A site that mixes greasy and positively charged side chains poses a double problem: a binder must cover the nonpolar surface while leaving the charges either paired or in water. Here the site belongs to a CYTH domain-containing protein from an unclassified member of the Acidobacteriota, and the binder is an antibody Fv. Every structure and outcome below is computed, and none is measured.

Target sequence: MTTSLRAVISAEICAKLKALGYARSNRIRLYGEEYEVVSDPFGKDDGVAVEVTTAKERTPRTLKLPKMILRMVSQSRKAA

Starting Fv: VH: QVQLVQSGGGLVQPGGSLRVSCAASGFISNDHPMDWVRQAPGKGFEWVGRSLLVPNKYTTEYAASVRGRFTISRHTSEDLLYLELNTVKTEDTAVYFCARQAAESPENDGDGDQFDIWGQGTMVTVSS VL: DIQMTQSPSSVSASVGDRVIITCRASQGIGKDLAWYQQKPGRAPRLLIYDASSLQSGVPSRFSGRGSGTEFTLTINSLQPEDFATYYCQQSSGIRFTFGGGTKVEIK

A model of the two together, with the target as the first chain:
């Protein structure tokens, strides 16, 4: 099921998240599990998320990313 | 049980090098940001740095006071976190703690960036 | 970096007293604040996260309040095991910072 209430994030933030590996067709490991990313990153509840599937569940669902990931991409230039 | 067990430390001369280790047990450390925090004798805390694994790369962040001198690394298959202290100064004398940021599971709404698990601390003394 | 100013630096109190510790941030940090308890020679123990959420296993006499730049930790009925040093810590940015600590001593 596709969520119709996605918040828009800036193109710069989206590109940085995708560069970290949160991009369509990438396989990622988070929370002890492997996922396939099936959407671009988007805003959700003051954070960021992607849609994902697993080998056992092909129906996409929302996966919220850790808070520190958003902080990194929002402040990475100043932190360097 | 969930815990962080530290090893290493000791006495080192100014300009020298030392490695402190932190072993995670009871959880998968790769799923968490892992930080180093130090406490000079009789003082408060100073955040030292962080290791965070993301899908495409390994990332680190450092406090300005240690950047270029300290290196944080992981042995990911062994759930080990390291802090290498290089070119040490007397002001680096402190107890060094490794700490785990709480991380979220897909089932939880709350955010995890508080340090919910700490190692026991490792004393590093820099003196001539 | 975000500076955290903690007050008082020490407080003398008796068992049963209500103790209030204040932490102020140099800029807005929302609710990204944690409180820790540390006893001599020990690692810190997490008490409160997200400004007001009580960590599992922490007694309900501990509570936290605040948002933005002003935060408090309250111990509603001080117990003998509560004599310790307390620290606030902000997590709003990439670089975390701590308050200078508040030592709670027996009167």
């Amino acid at each position: 099921m596709t969520t119709s209430l996605r918040a828009v994030i800036s193109a710069e933030i989206c590109a940085k998240l995708k560069a970290l590996g949160y991009a369509r067709s990438n396989r990622i490991r988070l929370y002890g599990e492997e996922y396939e990313v099936v959407s671009d990153p988007f805003g959700k509840d003051d954070g960021v998320a992607v849609e994902v599937t697993t080998a056992k569940e092909r129906t996409p669902r929302t996966l919220k990313l850790p808070k520190m990931i958003l902080r990194m991409v929002s402040q990475s230039r100043k932190a360097a | 049980q969930v815990q962080l067990v530290q090893s290493g430390g000791g006495l080192v001369q100014p300009g020298g090098s030392l490695r402190v280790s932190c072993a995670a047990s009871g959880f998968i450390s790769n799923d968490h940001p892992m930080d180093w925090v130090r406490q000079a004798p009789g003082k408060g805390f100073e955040w030292v740095g962080r290791s965070l694994l993301v899908p495409n790369k390994y990332t680190t962040e450092y406090a300005a006071s240690v950047r270029g001198r300290f290196t944080i690394s992981r042995h990911t298959s062994e759930d080990l976190l390291y802090l290498e202290l290089n070119t040490v100064k007397t002001e680096d004398t402190a107890v060094y703690f490794c700490a785990r940021q709480a991380a979220e599971s897909p089932e939880n709404d709350g955010d995890g960036d508080q340090f919910d698990i700490w190692g026991q601390g490792t004393m590093v003394t820099v003196s001539s | 970096d975000i500076q955290m100013t903690q007050s008082p630096s020490s407080v003398s109190a008796s068992v049963g007293d209500r103790v209030i510790i204040t932490c102020r941030a140099s800029q807005g940090i929302g609710k990204d604040l944690a409180w820790y308890q540390q006893k001599p020679g020990r690692a810190p123990r997490l008490l409160i996260y997200d400004a007001s959420s009580l960590q599992s296993g922490v007694p309900s006499r501990f509570s936290g309040r605040g948002s933005g730049t002003e935060f408090t930790l309250t111990i509603n009925s001080l117990q003998p095991e509560d004599f310790a040093t307390y620290y606030c810590q902000q997590s709003s940015g990439i670089r975390f910072t701590f308050g200078g600590g508040t030592k709670v001593e027996i009167k």

Numbering is sequential along each chain. Antibody residues carry VH or VL, and all others belong to the target.

At the start, CDR-H2 lies against Leu20, Gly21, Tyr22 and Ile28 and against the helical residues Met68, Ile69 and Met72. CDR-H1 and CDR-H3 meet Tyr31, while CDR-L3 touches Met68, Arg71, Met72 and Gln75. Aspartates from both chains pair with Lys67 and Arg71. Each step mutates the template, meaning the best design so far, and is compared with it.

Step 1 is VH Pro55Arg + Asp111Ser, and computed binding goes down. The proline in CDR-H2 rests against Gly21, Tyr22 and Ile28, whereas arginine keeps only Gly21. In CDR-H3, serine reduces a salt bridge with Lys67 to a hydrogen bond. VH Leu52 also leaves Ile69 and Met72, so lost nonpolar packing is a plausible cost.

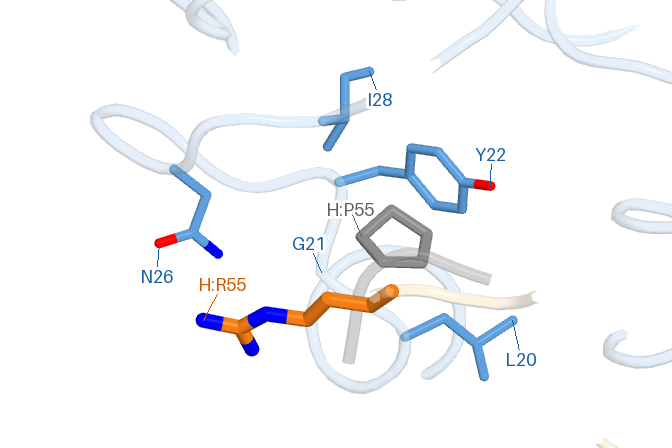
VH Pro55Arg near Gly21, Tyr22 and Ile28, with the old side chain gray, the new one orange and target residues blue. Only one of the repeated predictions is pictured each time, with dashes for its possible hydrogen bonds; the text goes by what most predictions agree on, which may be fewer bonds.

Step 2 makes VH Pro33Ser, and predicted affinity increases. This CDR-H1 proline only grazes Met68, serine makes no lasting contact, and VH Asp111 loses its salt bridge to Lys67. The contacts do not explain the gain, though serine may let the loop settle more comfortably. The mutation joins the template.

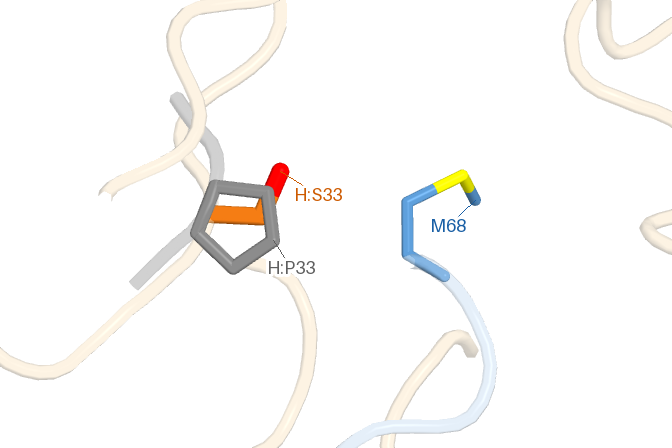
VH Pro33Ser beside Met68.

With VH Asp31Tyr + VL Asp50Tyr in step 3, computed binding goes down. The VH tyrosine leans on Gly32 where aspartate hydrogen-bonded to its backbone. The VL tyrosine, in CDR-L2, gives up a salt bridge to Lys67 and finds no replacement. Removing acids beside a basic surface may be the cost, but the two effects cannot be separated.

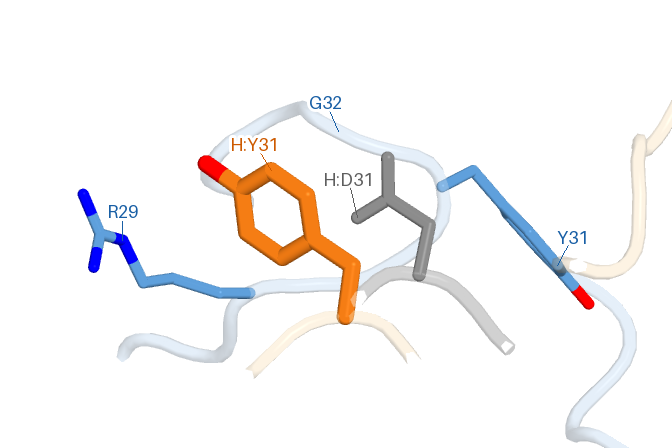
VH Asp31Tyr near the target's Arg29, Tyr31 and Gly32.

Step 4 combines VH Asp31Met + VL Ser91Glu, and predicted affinity decreases. Methionine trades the hydrogen bond to Gly32 for packing against Tyr31 and Gly32. VL Glu91, in CDR-L3, keeps the bond from its backbone to Arg71 but forms no salt bridge, and VL Asp32 loses its own with that arginine. The added acid may disturb an existing charge pair.

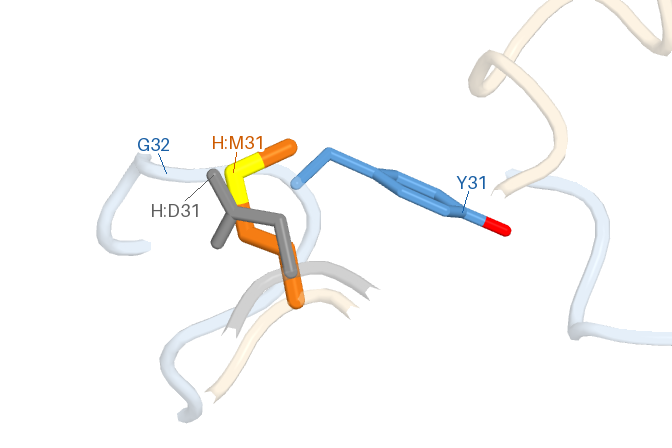
VH Asp31Met beside the target's Tyr31 and Gly32.

In step 5, VH Pro106Ser leaves computed binding about level and is not kept. Proline in CDR-H3 packs against Tyr31 and Leu63, while serine merely brushes Arg61. New contacts from VH Asp31 to Tyr31 and Gly32, and from VH Asp113 to Lys67, may compensate.

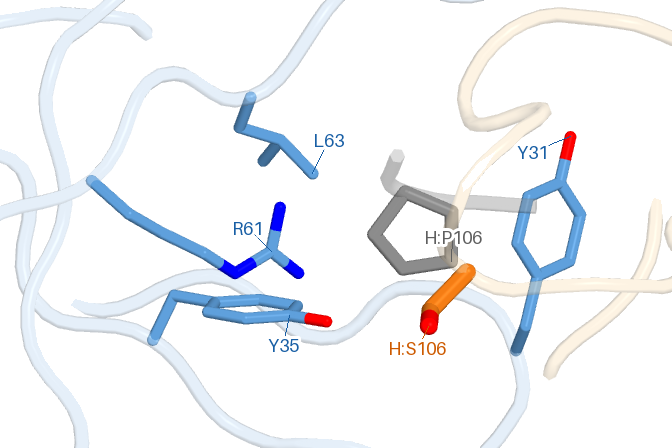
VH Pro106Ser near Tyr31, Arg61 and Leu63.

Step 6 brings VH Asp31Glu + Arg50Gln + Leu53Phe + Asp111Asn, and predicted affinity decreases sharply. In the template, these residues respectively bond to the Gly32 backbone, pack against Met68, skim Ile69 and lie against Lys67. The variant cannot be placed reliably on the target, so there are no new contacts to interpret and no single mutation to blame.

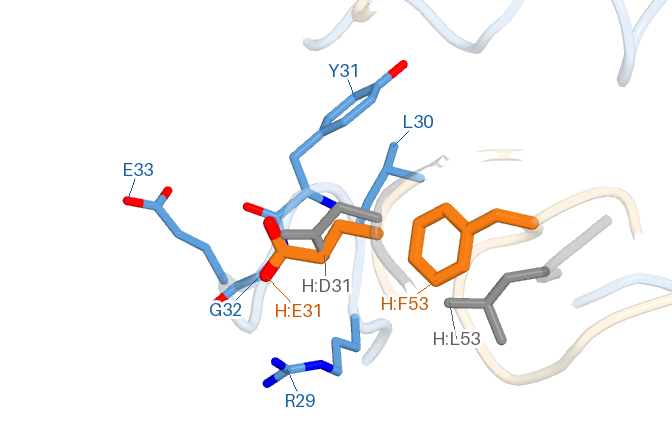
VH Asp31Glu and Leu53Phe near target residues Arg29 to Glu33, with the variant overlaid on the earlier pose.

VH Asn56Ile, in step 7, leaves predicted affinity essentially unchanged. In this template the CDR-H2 asparagine has no stable partner. Isoleucine packs against Leu20 and makes a backbone-to-backbone hydrogen bond with it, but VH Leu52 loses Met72, perhaps cancelling the benefit. The template stays as it is.

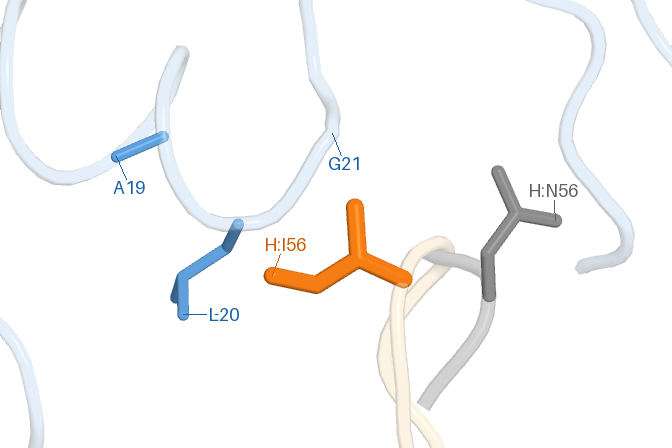
VH Asn56Ile near Ala19, Leu20 and Gly21, with the old binder overlaid on the new pose.

Step 8 applies VH Arg50Pro + Asn56Asp + VL Ser91Ile + Ile94Leu, and computed binding goes down. VH Pro50 still touches Met68, and VL Leu94 retains Arg71, Met72 and Gln75, but VL Ile91 loses the backbone bond to Arg71. The antibody shifts, with VH Asp56 meeting Ile28 and the Arg29 backbone. These fresh contacts apparently do not make up for the disturbed fit.

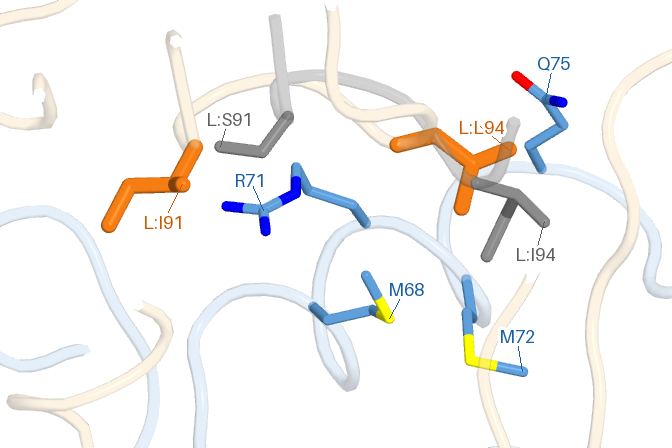
VL Ile94Leu and Ser91Ile near Met68, Arg71, Met72 and Gln75.

After VH Asp31Ile + VL Phe96Met in step 9, computed binding holds roughly steady, and neither is adopted. Isoleucine loses the Gly32 hydrogen bond, and methionine in CDR-L3 only grazes Met68, where phenylalanine packed. Meanwhile VH His32 reaches Pro66 and the VL Ile94 backbone bonds to Gln75. Both original contacts seem dispensable, at least when others form.

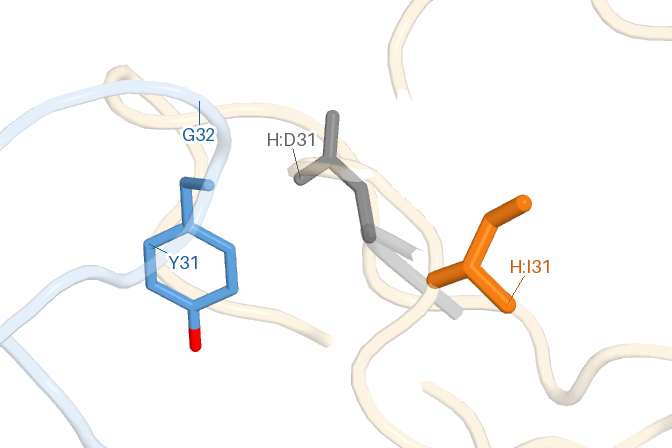
VH Asp31Ile beside the target's Tyr31 and Gly32.

Step 10 pairs VH Leu52Phe + VL Phe96Leu, and predicted affinity decreases. The larger residue in CDR-H2 keeps Met68 and Ile69 but misses Met72, and the smaller one in CDR-L3 no longer holds Met68. Both remain hydrophobic, which suggests that shape matters along this helix as well as greasiness.

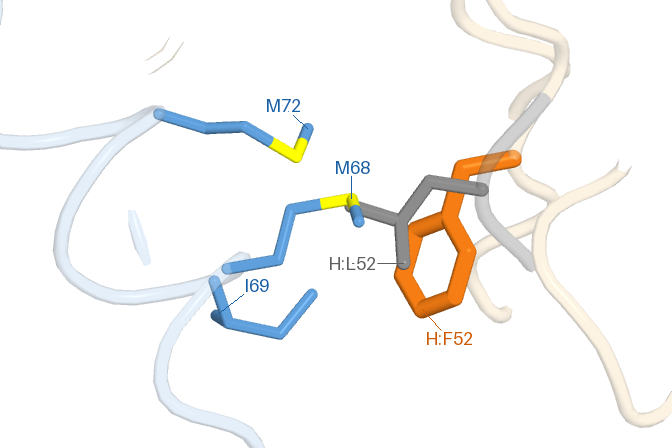
VH Leu52Phe against Met68, Ile69 and Met72.

Step 11 introduces VH Pro106Glu + Asp113Gly + VL Ser92Asn + Ile94Val, and computed binding goes up. Glutamate keeps the packing against Tyr31, lets go of Leu63 and adds a salt bridge to Arg61. Its methylenes can lie against the ring while its carboxylate reaches the charge. VH Gly113 gives up a salt bridge to Arg71, VL Asn92 preserves a backbone bond to that arginine, and VL Val94 keeps Arg71 and Gln75 but not Met72. The new charge pair is an attractive explanation, though it is not isolated. All four mutations enter the template.

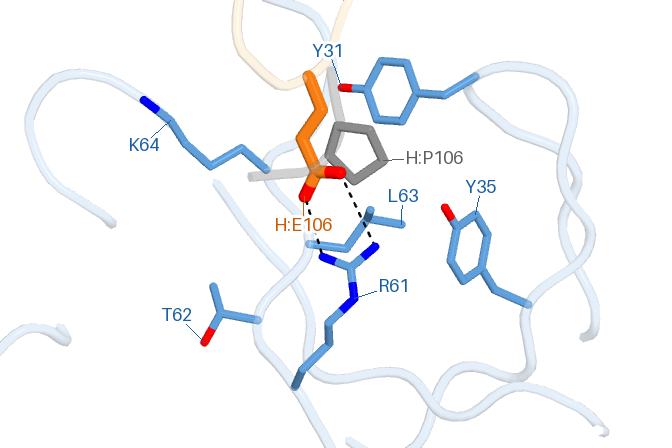
VH Pro106Glu near Tyr31, Arg61 and Leu63.

With VH Ser105Glu + VL Phe96Tyr in step 12, predicted affinity decreases. The CDR-H3 serine only brushes Tyr31, and glutamate finds no partner. Tyrosine packs against Met68 much as phenylalanine does. The contacts explain little, although an unpaired acid or a hydroxyl beside nonpolar surface could each be costly.

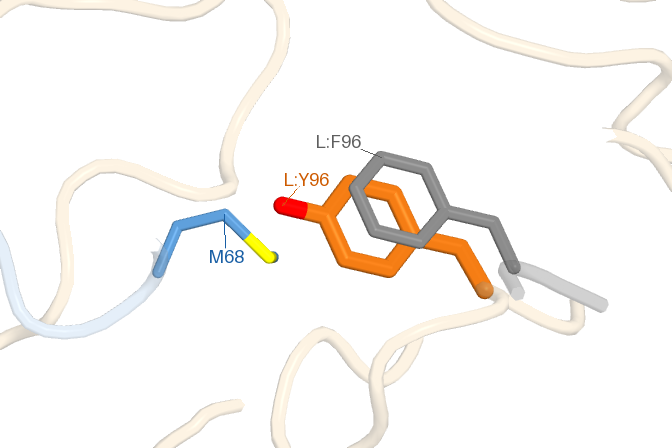
VL Phe96Tyr beside Met68.

Step 13 makes VH Asn56Ile + VL Gly93Ile, and predicted affinity increases. In the current template, VH Asn56 bonds to the Ala19 backbone and engages Leu20. Isoleucine drops the Ala19 bond but keeps both the packing and the backbone pairing with Leu20. VL Ile93 has no lasting contact, where glycine grazed Met68. Elsewhere VH Val54 gains Tyr22, and VH Glu104 gains Lys67 and a bond to the Met68 backbone. Since VH Asn56Ile alone was neutral earlier, the gain may depend on the new background or on VL Ile93 shaping its loop. Both are carried forward.

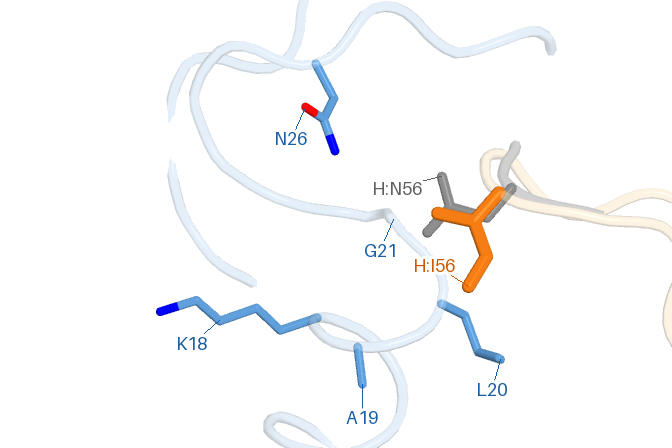
VH Asn56Ile near Ala19, Leu20 and Gly21.

In step 14, the reversions VH Ile56Asn + Glu106Pro make computed binding go down. Asparagine recovers the Ala19 bond, but VH Val54 loses Tyr22 and VL Val94 loses Gln75. Proline keeps Tyr31 while forfeiting the Arg61 salt bridge and the Leu63 packing that glutamate makes in this template. At least one of the two replaced residues appears to be useful.

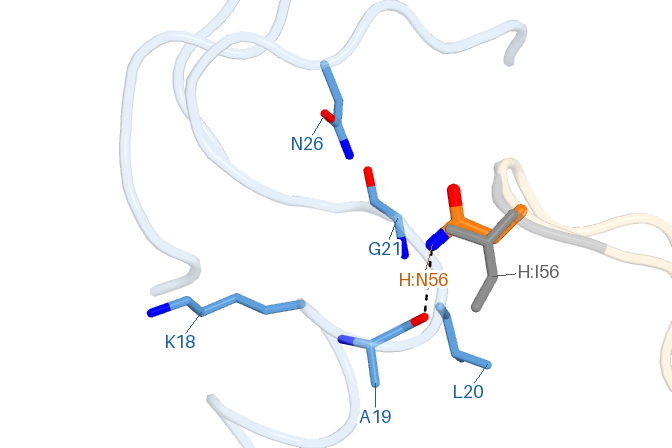
VH Ile56Asn near Ala19, Leu20 and Gly21.

Step 15 tests VH Arg50Tyr + Asp109Ile + Asp111Glu + VL Phe96Tyr, and computed binding goes down steeply. Both tyrosines still touch Met68. In CDR-H3, VH Ile109 packs against Tyr31 and Lys64 in place of a backbone bond to Lys67, and VH Glu111 loses the aspartate's faint contact with Lys67. VL Val94 comes away from Arg71 and Gln75. Crowding around Met68 may loosen the neighbouring contacts, though any of the mutations could contribute.

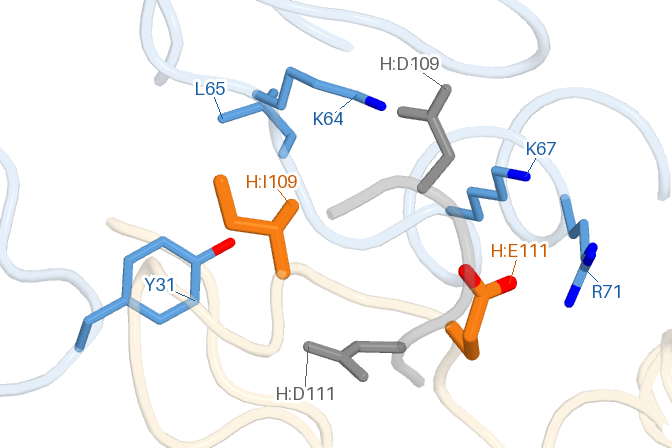
VH Asp109Ile and Asp111Glu near Tyr31, Lys64 and Lys67, with the old binder overlaid on the new pose.

For VH Val54Tyr + Thr59Gln + Ser105Lys + VL Ser91Ile, in step 16, predicted affinity decreases greatly. Tyrosine loses the valine's hold on Leu20 and Tyr22, and glutamine touches Leu20 where threonine touched Met72. Lysine packs against Tyr31, and VL Ile91 keeps the backbone bond to Arg71. The pose moves, separating VH Pro55 from Gly21 and breaking the backbone pairing of VH Ile56 with Leu20. CDR-H2 may lack room for these larger side chains.

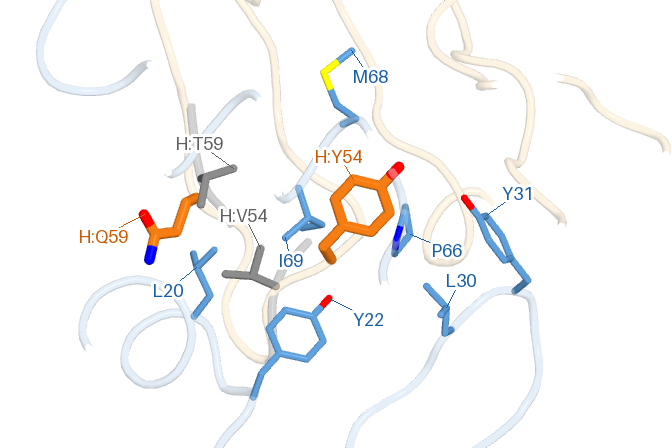
VH Val54Tyr and Thr59Gln near Leu20, Tyr22, Met68 and Ile69.

Step 17 is VH Ser105Ala + Glu106Val, and computed binding goes down by a wide margin. Alanine loses only a light touch on Tyr31, but valine loses Tyr31, Leu63 and the Arg61 salt bridge. The bonds from VH Glu104 to the Met68 backbone and from the VH Asp109 backbone to Lys67 also disappear. A short, branched, uncharged residue may disrupt the wider loop, although the alanine could share responsibility.

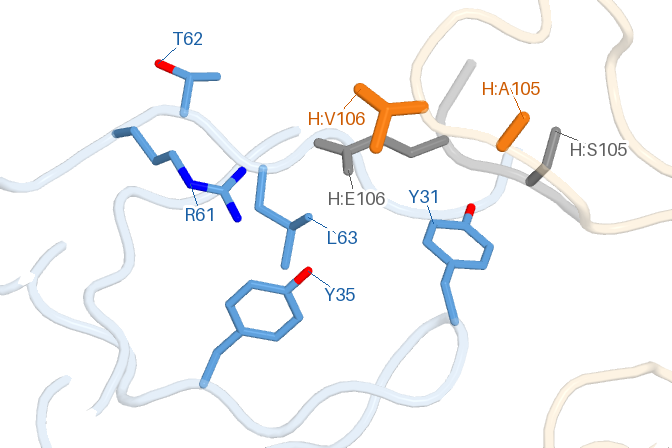
VH Glu106Val and Ser105Ala near Tyr31, Arg61 and Leu63.

The best design is the template from step 13, carrying VH Pro33Ser + Asn56Ile + Pro106Glu + Asp113Gly + VL Ser92Asn + Gly93Ile + Ile94Val. Its predicted affinity is far higher than at the start, and its interface is modelled with confidence.

Final Fv: VH: QVQLVQSGGGLVQPGGSLRVSCAASGFISNDHSMDWVRQAPGKGFEWVGRSLLVPIKYTTEYAASVRGRFTISRHTSEDLLYLELNTVKTEDTAVYFCARQAAESEENDGDGGQFDIWGQGTMVTVSS VL: DIQMTQSPSSVSASVGDRVIITCRASQGIGKDLAWYQQKPGRAPRLLIYDASSLQSGVPSRFSGRGSGTEFTLTINSLQPEDFATYYCQQSNIVRFTFGGGTKVEIK

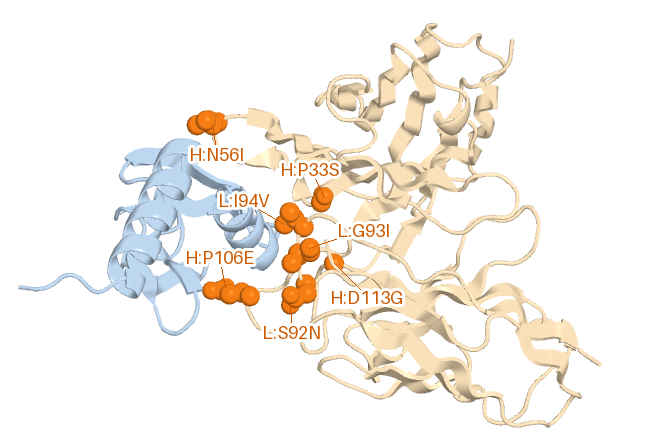
The whole final complex, with the target pale blue, the binder pale orange and side chains that differ from the start as orange spheres.

For this target, the predictions favor compact nonpolar residues at VH Val54, Pro55 and Ile56, covering Leu20, Gly21, Tyr22 and Ile28 and pairing with the Leu20 backbone. On the helix, they favor keeping VH Arg50 and VL Phe96 against Met68, and the small branched VH Thr59 and VL Val94 against Met72.

Acids are favored where they have a partner. VH Glu106 pairs with Arg61 while packing against Tyr31 and Leu63, VH Glu104 bonds to the backbone of Lys67 and Met68, and in the final model VH Asp31 pairs with Arg29. Arg71 is held by VL Asp32 and the backbones of VL Ser91 and Asn92, and Lys67 by the VH Asp109 backbone. Not every salt bridge is needed, as that of VH Asp113 shows. Serine is preferred to proline at VH position 33, the only gain traced to a single mutation.

The predictions argue against bulky replacements in CDR-H2, tyrosines beside Met68, larger residues at VL position 91, valine at VH position 106 and added acids without a partner. These cautions all come from combined mutations, so they are firmer as patterns than as verdicts on individual residues.